Interviewer: The target is a phage tail assembly protein from Gammaproteobacteria: MTQATQDTSEPTLPKWLKLVDESVTVTLKYPTLISGVLTDSLTMRAPSLKDWRASKIAGNGDYEKQELSLFGSLTGLSEVELLTLKFKDYQRLTAGYFRLVEEDDV

The starting nanobody is: AVQLQASGGGFVQPGGSLRLSCAASGFPVRPFKMGWFRQAPGKEREFVSYIDLVGGSTYYEDSVKGRFTISRDNSKNTVYLQMNSLRAEDTATYYCAASLSVFGFGDEKGYLYWGQGTQVTVSS

This is the structural model for those sequences.
């Protein structure tokens, strides 16, 4: 039996993260103008194998480029719009991503 | 500037224990993926352990599972690697590393910031 090494012990999600079916909704700490609309939350869908492969191609060995490409596809934001997010809010997206891909024994 | 400083290495008998520390300055460790890698003379640097960005989930290379524990103390801005039941094959220079990327956890290219190494020598 593979030992599950010290996993995160969060019994509940942070208040700014809602997991619904195969997506997460992240509440922004700093509402941000996106395409001229003041936005206070973002929704990220779960990545498919196709999403993953496309992001790997787009990244071409650059993990940050791969991430921006993938997150853009999953949120519907352009890379420029992602880069406009406050750093705290980008980290909220990262936490959401992990909830979509790491659930259970991984 | 972002800096990582690894310490706590030394000489130890097989079966002994050591605790490595990786102190960060210029950034808080909490939002970063933090990893430990090691390199024995004449070998490639290999993944040892990481602790993820936000949730604090931990992962280990198979050869160290059950013996090593990575942990994070955000109040001290430091990451630790508790190494128990040390073996001769654990002898290496140990490096800590950090990144914000969600990819490349076990790949040294997935880490942007690197500390200087600390030597661990396990011998009778």
């Amino acid at each position: 039996m593979t030992q599950a090494t010290q996993d995160t012990s969060e019994p509940t999600l942070p208040k700014w993260l809602k997991l619904v079916d195969e997506s997460v909704t992240v509440t922004l700490k700093y509402p941000t103008l996106i395409s001229g609309v003041l936005t206070d939350s973002l929704t990220m869908r779960a990545p498919s194998l196709k999403d993953w492969r496309a992001s790997k191609i787009a990244g071409n060995g650059d993990y940050e480029k791969q991430e921006l490409s993938l997150f853009g596809s999953l949120t519907g934001l352009s890379e420029v719009e992602l880069l406009t997010l406050k750093f705290k809010d980008y980290q909220r997206l990262t936490a959401g991503y992990f909830r979509l891909v790491e659930e259970d024994d991984v | 500037a972002v800096q990582l400083q690894a310490s706590g290495g030394g000489f130890v008998q097989p079966g002994g224990s050591l605790r490595l520390s990786c102190a960060a300055s210029g950034f808080p460790v909490r939002p970063f993926k933090m990893g430990w890698f090691r390199q024995a003379p004449g070998k490639e640097r290999e993944f040892v352990s990481y602790i993820d960005l936000v949730g604090g989930s931990t992962y280990y290379e198979d050869s160290v599972k059950g013996r090593f524990t990575i942990s994070r103390d955000n109040s001290k801005n430091t990451v630790y690697l508790q190494m128990n039941s040390l073996r001769a094959e654990d002898t290496a220079t140990y490096y800590c590393a950090a990144s914000l990327s969600v990819f490349g956890f076990g790949d040294e290219k997935g880490y942007l910031y690197w500390g200087q190494g600390t030597q661990v020598t396990v011998s009778s």

Designer: Every structure and binding outcome here comes from computation rather than experiment.

Interviewer: With each chain numbered sequentially, what's the likely effect of the binder changes p.Ser57Glu in CDR2 and p.Lys109Leu in CDR3?

Designer: A predicted loss in binding. Neither the start nor the variant has a reliable pose, so contacts can't explain it. The start remains the baseline.

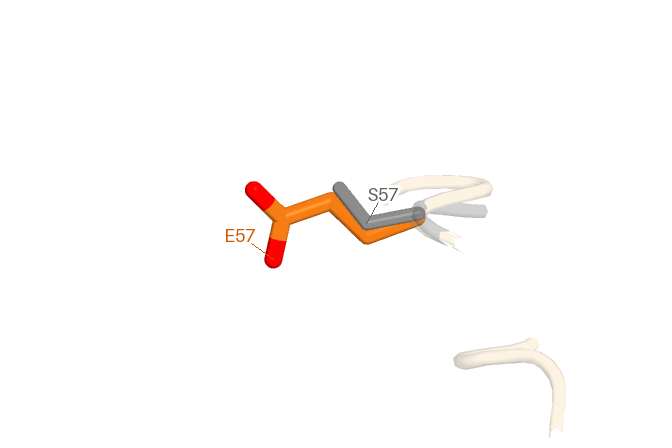
The p.Ser57Glu change, old side chain gray and new orange, with no target residue near enough to appear in blue. The close-ups each come from a single predicted structure, whose polar contacts are dashed; some don't hold up in repeat predictions, and the text doesn't count them.

Interviewer: Do p.Ser101Asn and p.Phe103Glu, both in CDR3, undermine the baseline?

Designer: Yes, predicted binding drops. An aromatic ring gives way to a charge, but neither model is certain enough to say what it faces.

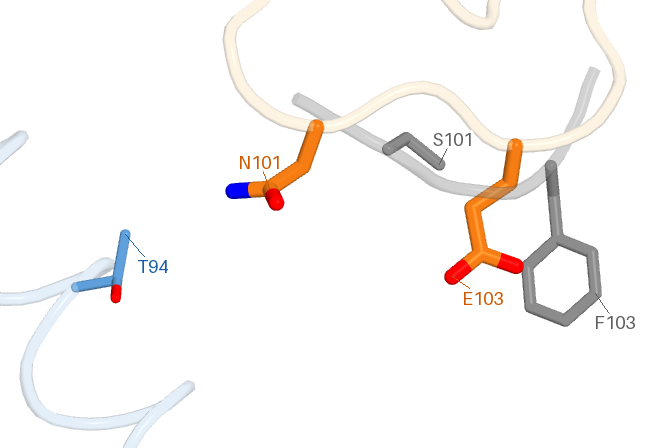
The p.Ser101Asn and p.Phe103Glu changes, with target Thr94.

Interviewer: Is the variant with p.Leu100Gly and p.Phe103Pro worth pursuing?

Designer: No, it's predicted to bind worse. Glycine loosens a backbone and proline constrains it, so CDR3 may change shape, though its placement remains uncertain.

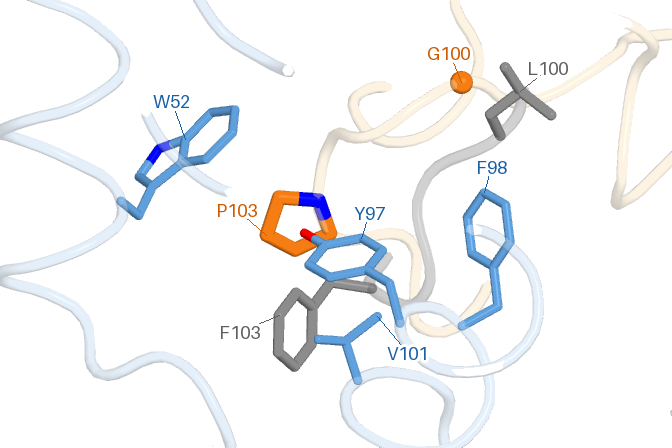
The p.Leu100Gly and p.Phe103Pro changes, with target Trp52, Tyr97, Phe98 and Val101.

Interviewer: What's the likely effect of p.Leu53Met in CDR2 with p.Gly104Met in CDR3?

Designer: Binding is predicted to weaken. The flexible, nonpolar methionines yield no dependable pose from which to read a cause.

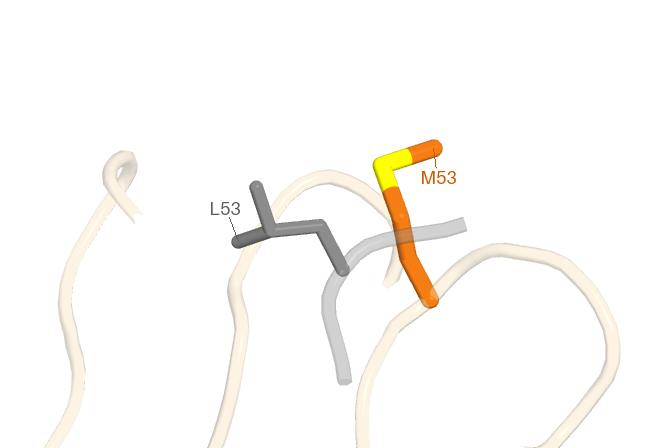
The p.Leu53Met change, with no target residue close enough to draw.

Interviewer: Do p.Gly55Met in CDR2 and p.Phe103Val in CDR3 set the baseline back?

Designer: Yes, binding is expected to suffer. CDR2 gains bulk and CDR3 loses some, but how either meets the target is unresolved.

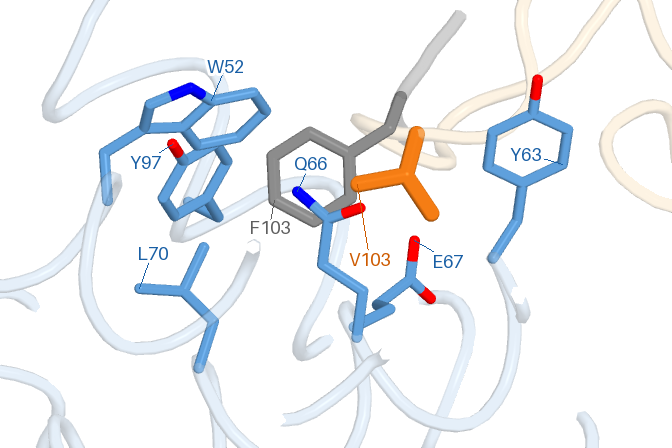
The p.Phe103Val change, with target Trp52, Glu67, Leu70 and Tyr97.

Interviewer: Is p.Ser57Ile with p.Phe103Leu worth pursuing?

Designer: Yes, it's predicted to bind better, and it becomes the baseline. A credible pose emerges, with binder Ile57 against target Phe98. Binder Leu103 nestles among target Trp52, Gln66, Glu67, Leu70 and Tyr97, and its backbone hydrogen-bonds to Glu67. Both new side chains plausibly bury nonpolar surface, though this trial can't divide the credit.

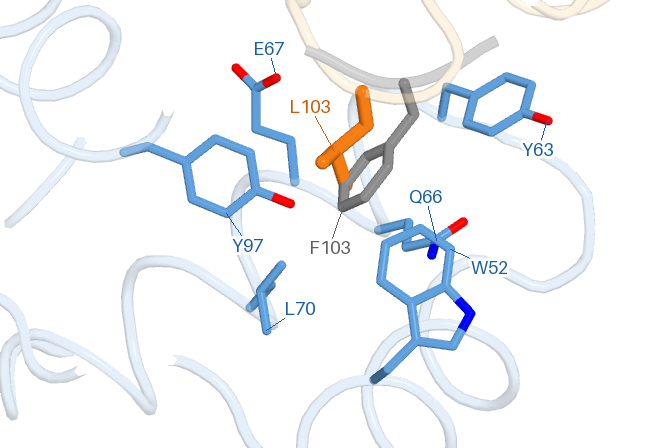
The p.Phe103Leu change, with target Trp52, Gln66, Glu67, Leu70 and Tyr97.

Interviewer: What should we expect from p.Val54Ser and p.Ile57Thr in CDR2?

Designer: No real change in predicted binding, so the baseline stays. Binder position 54 has no consistent partner either way. Thr57, branched like isoleucine, still rests on target Phe98, which may be enough in this pose.

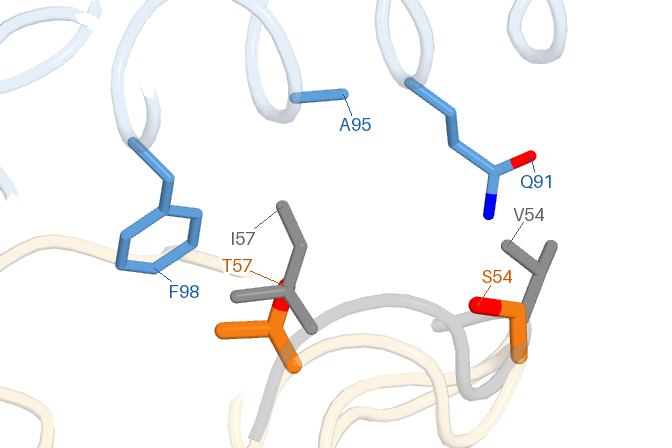
The p.Val54Ser and p.Ile57Thr changes, with target Gln91, Ala95 and Phe98.

Interviewer: Do p.Ile57Val and, in CDR3, p.Gly110Val undermine what the baseline does well?

Designer: No, predicted binding keeps pace, though neither is carried forward. Binder Val57 keeps target Phe98 and adds Arg99, while Val110 leans on target Tyr63, which glycine only grazes. The pose shifts, bringing binder Lys33, Val54 and Val102 new interactions with target Gln91, Trp16 and Glu67, respectively. Binder Leu103 loses target Leu70, so gains and losses may cancel.

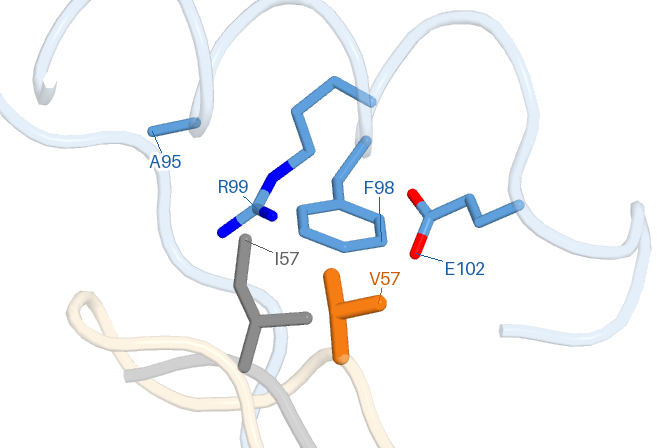
The p.Ile57Val change, with target Ala95, Phe98, Arg99 and Glu102.

Interviewer: Are the CDR3 changes p.Val102Lys and p.Leu112Tyr worth pursuing?

Designer: No, modelled binding is worse, and the pose becomes uncertain. In the baseline, Val102 sits against target Thr94, Tyr97 and Phe98, a largely aromatic patch that may suit a long, charged lysine poorly. Binder Leu112 only brushes target Glu64, but its replacement could also contribute.

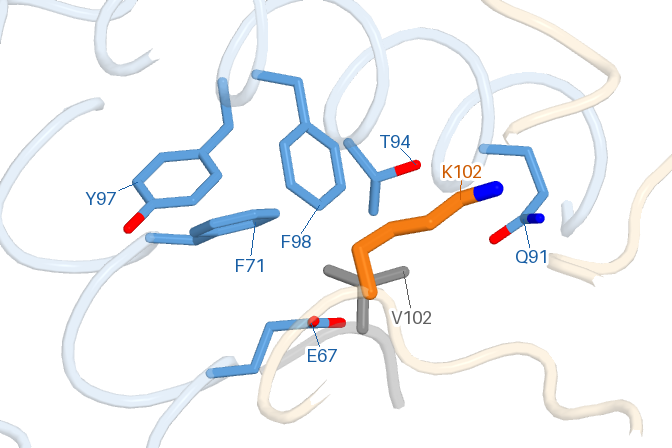
The p.Val102Lys change, with target Glu67, Thr94, Tyr97 and Phe98.

Interviewer: What's the likely effect of p.Ser101Arg with p.Leu103Tyr?

Designer: A large predicted loss in binding, with no trustworthy pose. The baseline's Ser101 skims target Tyr63, Glu64 and Glu67, and its Leu103 occupies the pocket by target Trp52. Both replacements are bulkier, so crowding may outweigh any attraction between arginine and the glutamates.

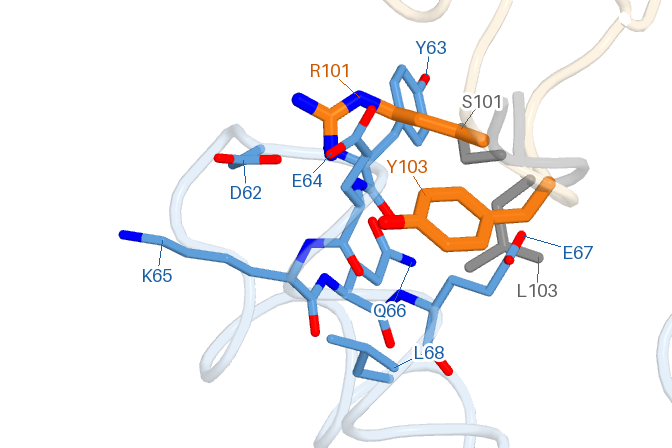
The p.Ser101Arg and p.Leu103Tyr changes laid onto the baseline pose, with target Tyr63, Glu64, Gln66 and Glu67.

Interviewer: Do p.Leu53Ser in CDR2 and p.Gly106Arg in CDR3 undermine the baseline?

Designer: No, they build on it with a large predicted gain, and both join the baseline. Binder Ser53 hydrogen-bonds to target Gln91, where leucine simply packs. Binder Arg106 forms a salt bridge with target Glu102, where glycine has no steady partner.

The pose also shifts: binder Val54 settles against target Trp16 and Gln91, and the backbone of binder Gly55 bonds to target Arg99. The smaller serine may let CDR2 seat more closely while arginine supplies a complementary charge, but their effects aren't separated.

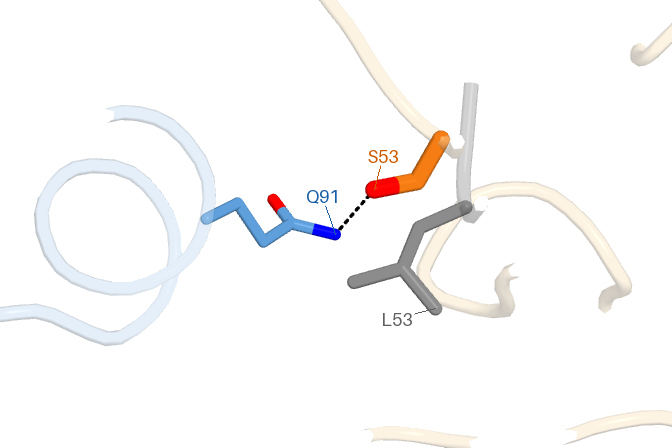
The p.Leu53Ser change, with target Gln91.

Interviewer: Is p.Asp52Phe in CDR2 with p.Gly110Asn worth taking further?

Designer: No, it's expected to bind worse. Light touches become packing, for binder Phe52 on target Thr94 and Ala95, now with Phe98 too, and for binder Asn110 on target Tyr63. Binder Lys33 gains a hydrogen bond to target Gln91. However, binder Pro31 and Gly55 lose their backbone bonds to target Gln91 and Arg99, and binder Tyr50 leaves target Phe98. The added bulk seems to displace more useful contacts.

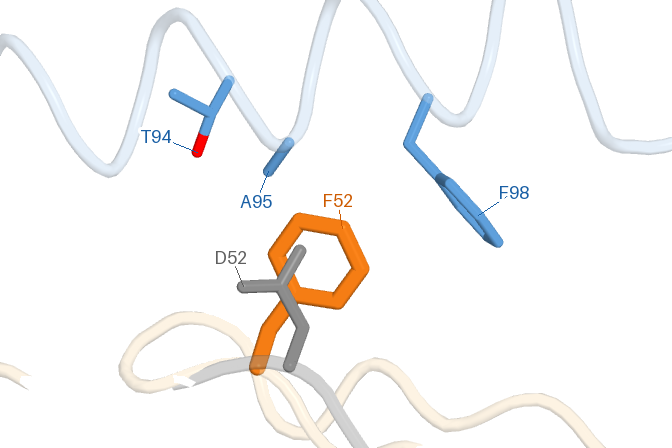
The p.Asp52Phe change, with target Thr94, Ala95 and Phe98.

Interviewer: What's the likely result of p.Tyr59Trp in CDR2 with p.Leu103Phe?

Designer: Binding is predicted to be much weaker. Binder Trp59 keeps target Phe98 and adds Glu102, while binder Phe103 retains leucine's partners and adds target Tyr63 and Phe71. These contacts don't explain the loss, although the larger rings might fit with strain.

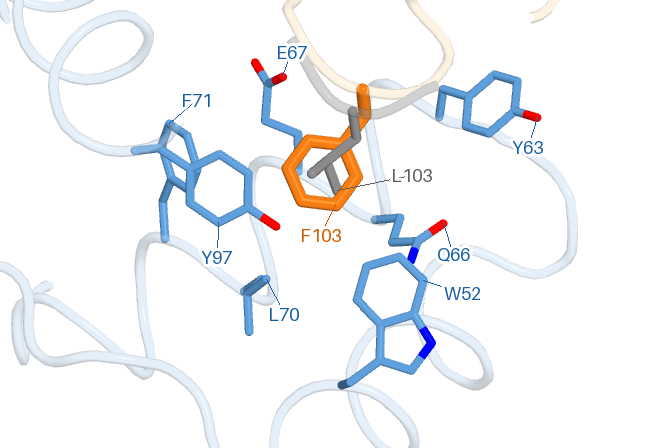
The p.Leu103Phe change, with target Trp52, Tyr63, Leu70, Phe71 and Tyr97.

Interviewer: Do p.Leu100Phe and p.Leu103His undercut the baseline?

Designer: Yes, predicted binding falls sharply. Binder Phe100 packs against target Glu64 and Tyr90, replacing leucine's faint contact with Glu67 and Phe87. Binder His103 gains target Tyr63 and hydrogen bonds to Glu67 and Tyr97, but loses Gln66 and Leu70. Elsewhere, binder Tyr59 picks up target Glu103, while binder Gly55 and Ile57 release target Arg99. The new bonds may not repay burying a polar ring, though either change could be responsible.

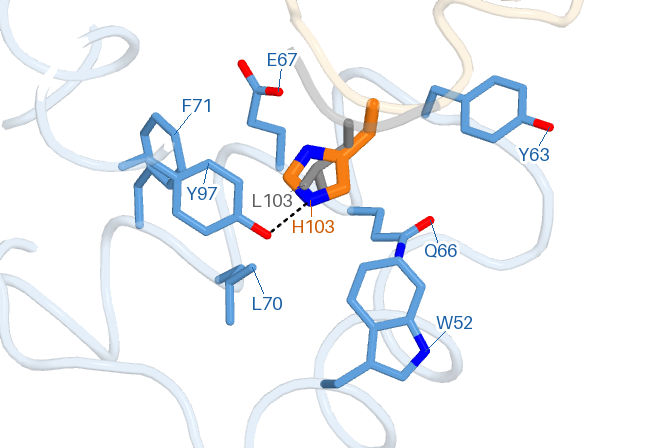
The p.Leu103His change, with target Trp52, Tyr63, Glu67, Leu70 and Tyr97.

Interviewer: Is the CDR3 variant with p.Ser101Thr and p.Asp107Ser worth pursuing?

Designer: Not for binding; the prediction is about the same, and the baseline stands. Binder Thr101 sits more fully against target Glu64 and Glu67 than serine does, while Ser107 gives up aspartate's hydrogen bond and packing with target Tyr63. One may offset the other.

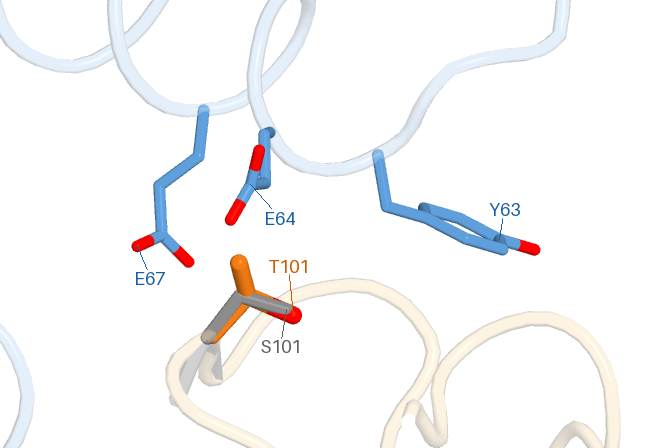
The p.Ser101Thr change, with target Tyr63, Glu64 and Glu67.

Interviewer: What's the likely effect of p.Ile57Thr with CDR3's p.Phe105Tyr?

Designer: An expected loss in binding. Binder Thr57 keeps target Phe98 but trades packing on Ala95 and Arg99 for a hydrogen bond to Arg99. Binder Tyr105 keeps phenylalanine's contacts with target Phe98 and Glu102, adding a hydrogen bond to the latter, and binder Asp52 now rests on target Ala95. Hydroxyls already bond well with water, so the new bonds may bring little benefit.

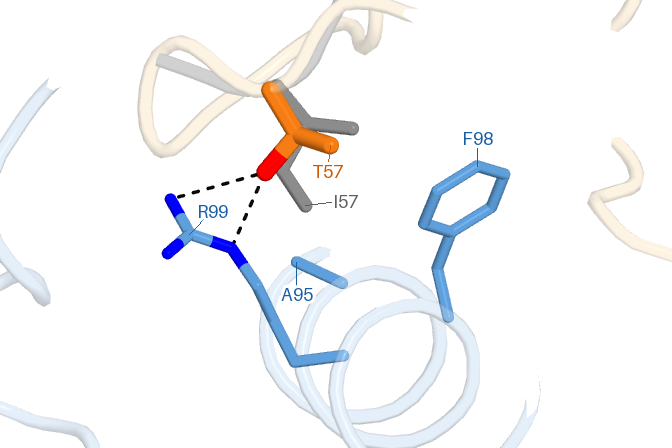
The p.Ile57Thr change, with target Ala95, Phe98 and Arg99.

Interviewer: Do p.Val54Ser and p.Ile57Thr undermine the present baseline?

Designer: Yes, modelled binding is far worse. Binder Ser54 loses valine's hold on target Trp16 and Gln91, Thr57 retains only target Phe98, and binder Gly55 no longer bonds to target Arg99. The same pair is neutral on the earlier baseline, probably because CDR2 has fewer contacts to lose in that pose.

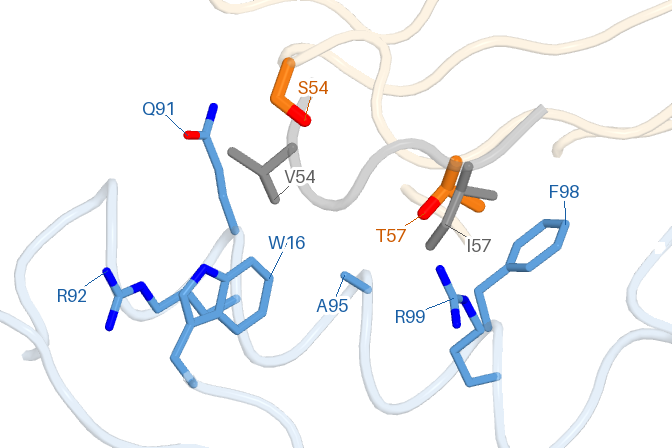
The p.Val54Ser and p.Ile57Thr changes, with target Trp16, Gln91, Ala95, Phe98 and Arg99.

Interviewer: Is p.Val102His with p.Phe105Lys worth following up?

Designer: No, it's predicted to bind far worse and can't be placed reliably. The baseline's Val102 and Phe105 both cover target Phe98, and Val102 makes a backbone bond to target Glu67. Polar replacements may disrupt that cluster, even with target Glu102 nearby to attract lysine.

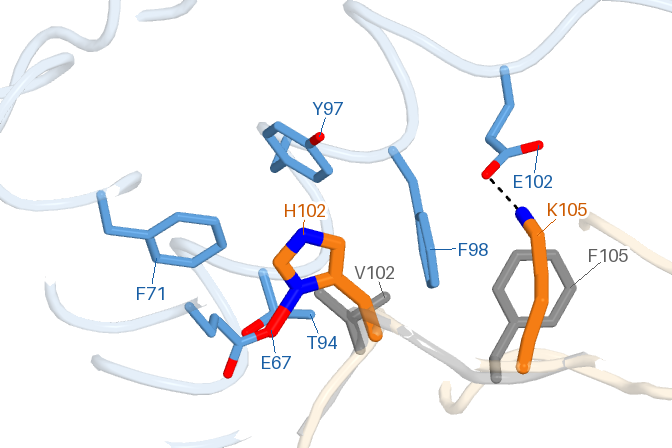
The p.Val102His and p.Phe105Lys changes, with target Glu67, Tyr97, Phe98 and Glu102.

Interviewer: What's the likely effect of p.Arg106Phe and p.Asp107Pro?

Designer: A large drop in computed binding, with the pose in doubt. Phenylalanine can't reproduce arginine's salt bridge to target Glu102, and proline lacks aspartate's hydrogen-bonding side chain for target Tyr63. Either loss, or a loop distorted by proline, could account for it.

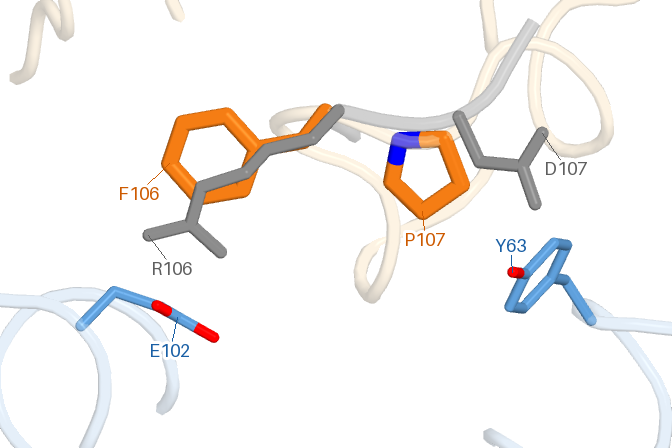
The p.Arg106Phe and p.Asp107Pro changes laid onto the baseline pose, with target Tyr63 and Glu102.

Interviewer: Which design comes out best overall?

Designer: The one carrying p.Leu53Ser, p.Ser57Ile, p.Phe103Leu and p.Gly106Arg, which has a confidently modelled interface and far better predicted binding than the start: AVQLQASGGGFVQPGGSLRLSCAASGFPVRPFKMGWFRQAPGKEREFVSYIDSVGGITYYEDSVKGRFTISRDNSKNTVYLQMNSLRAEDTATYYCAASLSVLGFRDEKGYLYWGQGTQVTVSS

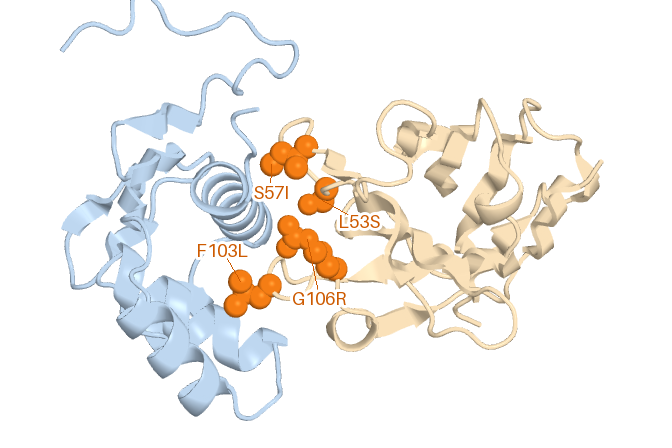
The whole final complex, target pale blue and binder pale orange, with side chains that differ from the start as orange spheres.

Interviewer: What does this target want from a binder?

Designer: The predictions favor nonpolar side chains sized to fit its helices. In CDR3, that means Leu103 in the pocket lined by target Trp52, Leu70 and Tyr97, with binder Val102 and Phe105 against target Phe98. In CDR2, Ile57, Tyr50 and Tyr59 also gather around that phenylalanine, and Val54 meets target Trp16.

Around this core they favor matched polar partners: a positive Arg106 for target Glu102, a small Ser53 for target Gln91, and hydrogen bonds from binder Lys33 and Asp107 to target Thr94 and Tyr63. Backbone bonds tie binder Pro31 to target Gln91, binder Gly55 to target Arg99, and binder Val102 and Leu103 to target Glu67.

They disfavor variants with rings at binder position 103, bulk at 52, or polar replacements at 102 and 105, and likewise at 54 and 57 once CDR2 is seated. Because the changes come in pairs, each preference is an inference, and extra contacts alone don't ensure better predicted binding.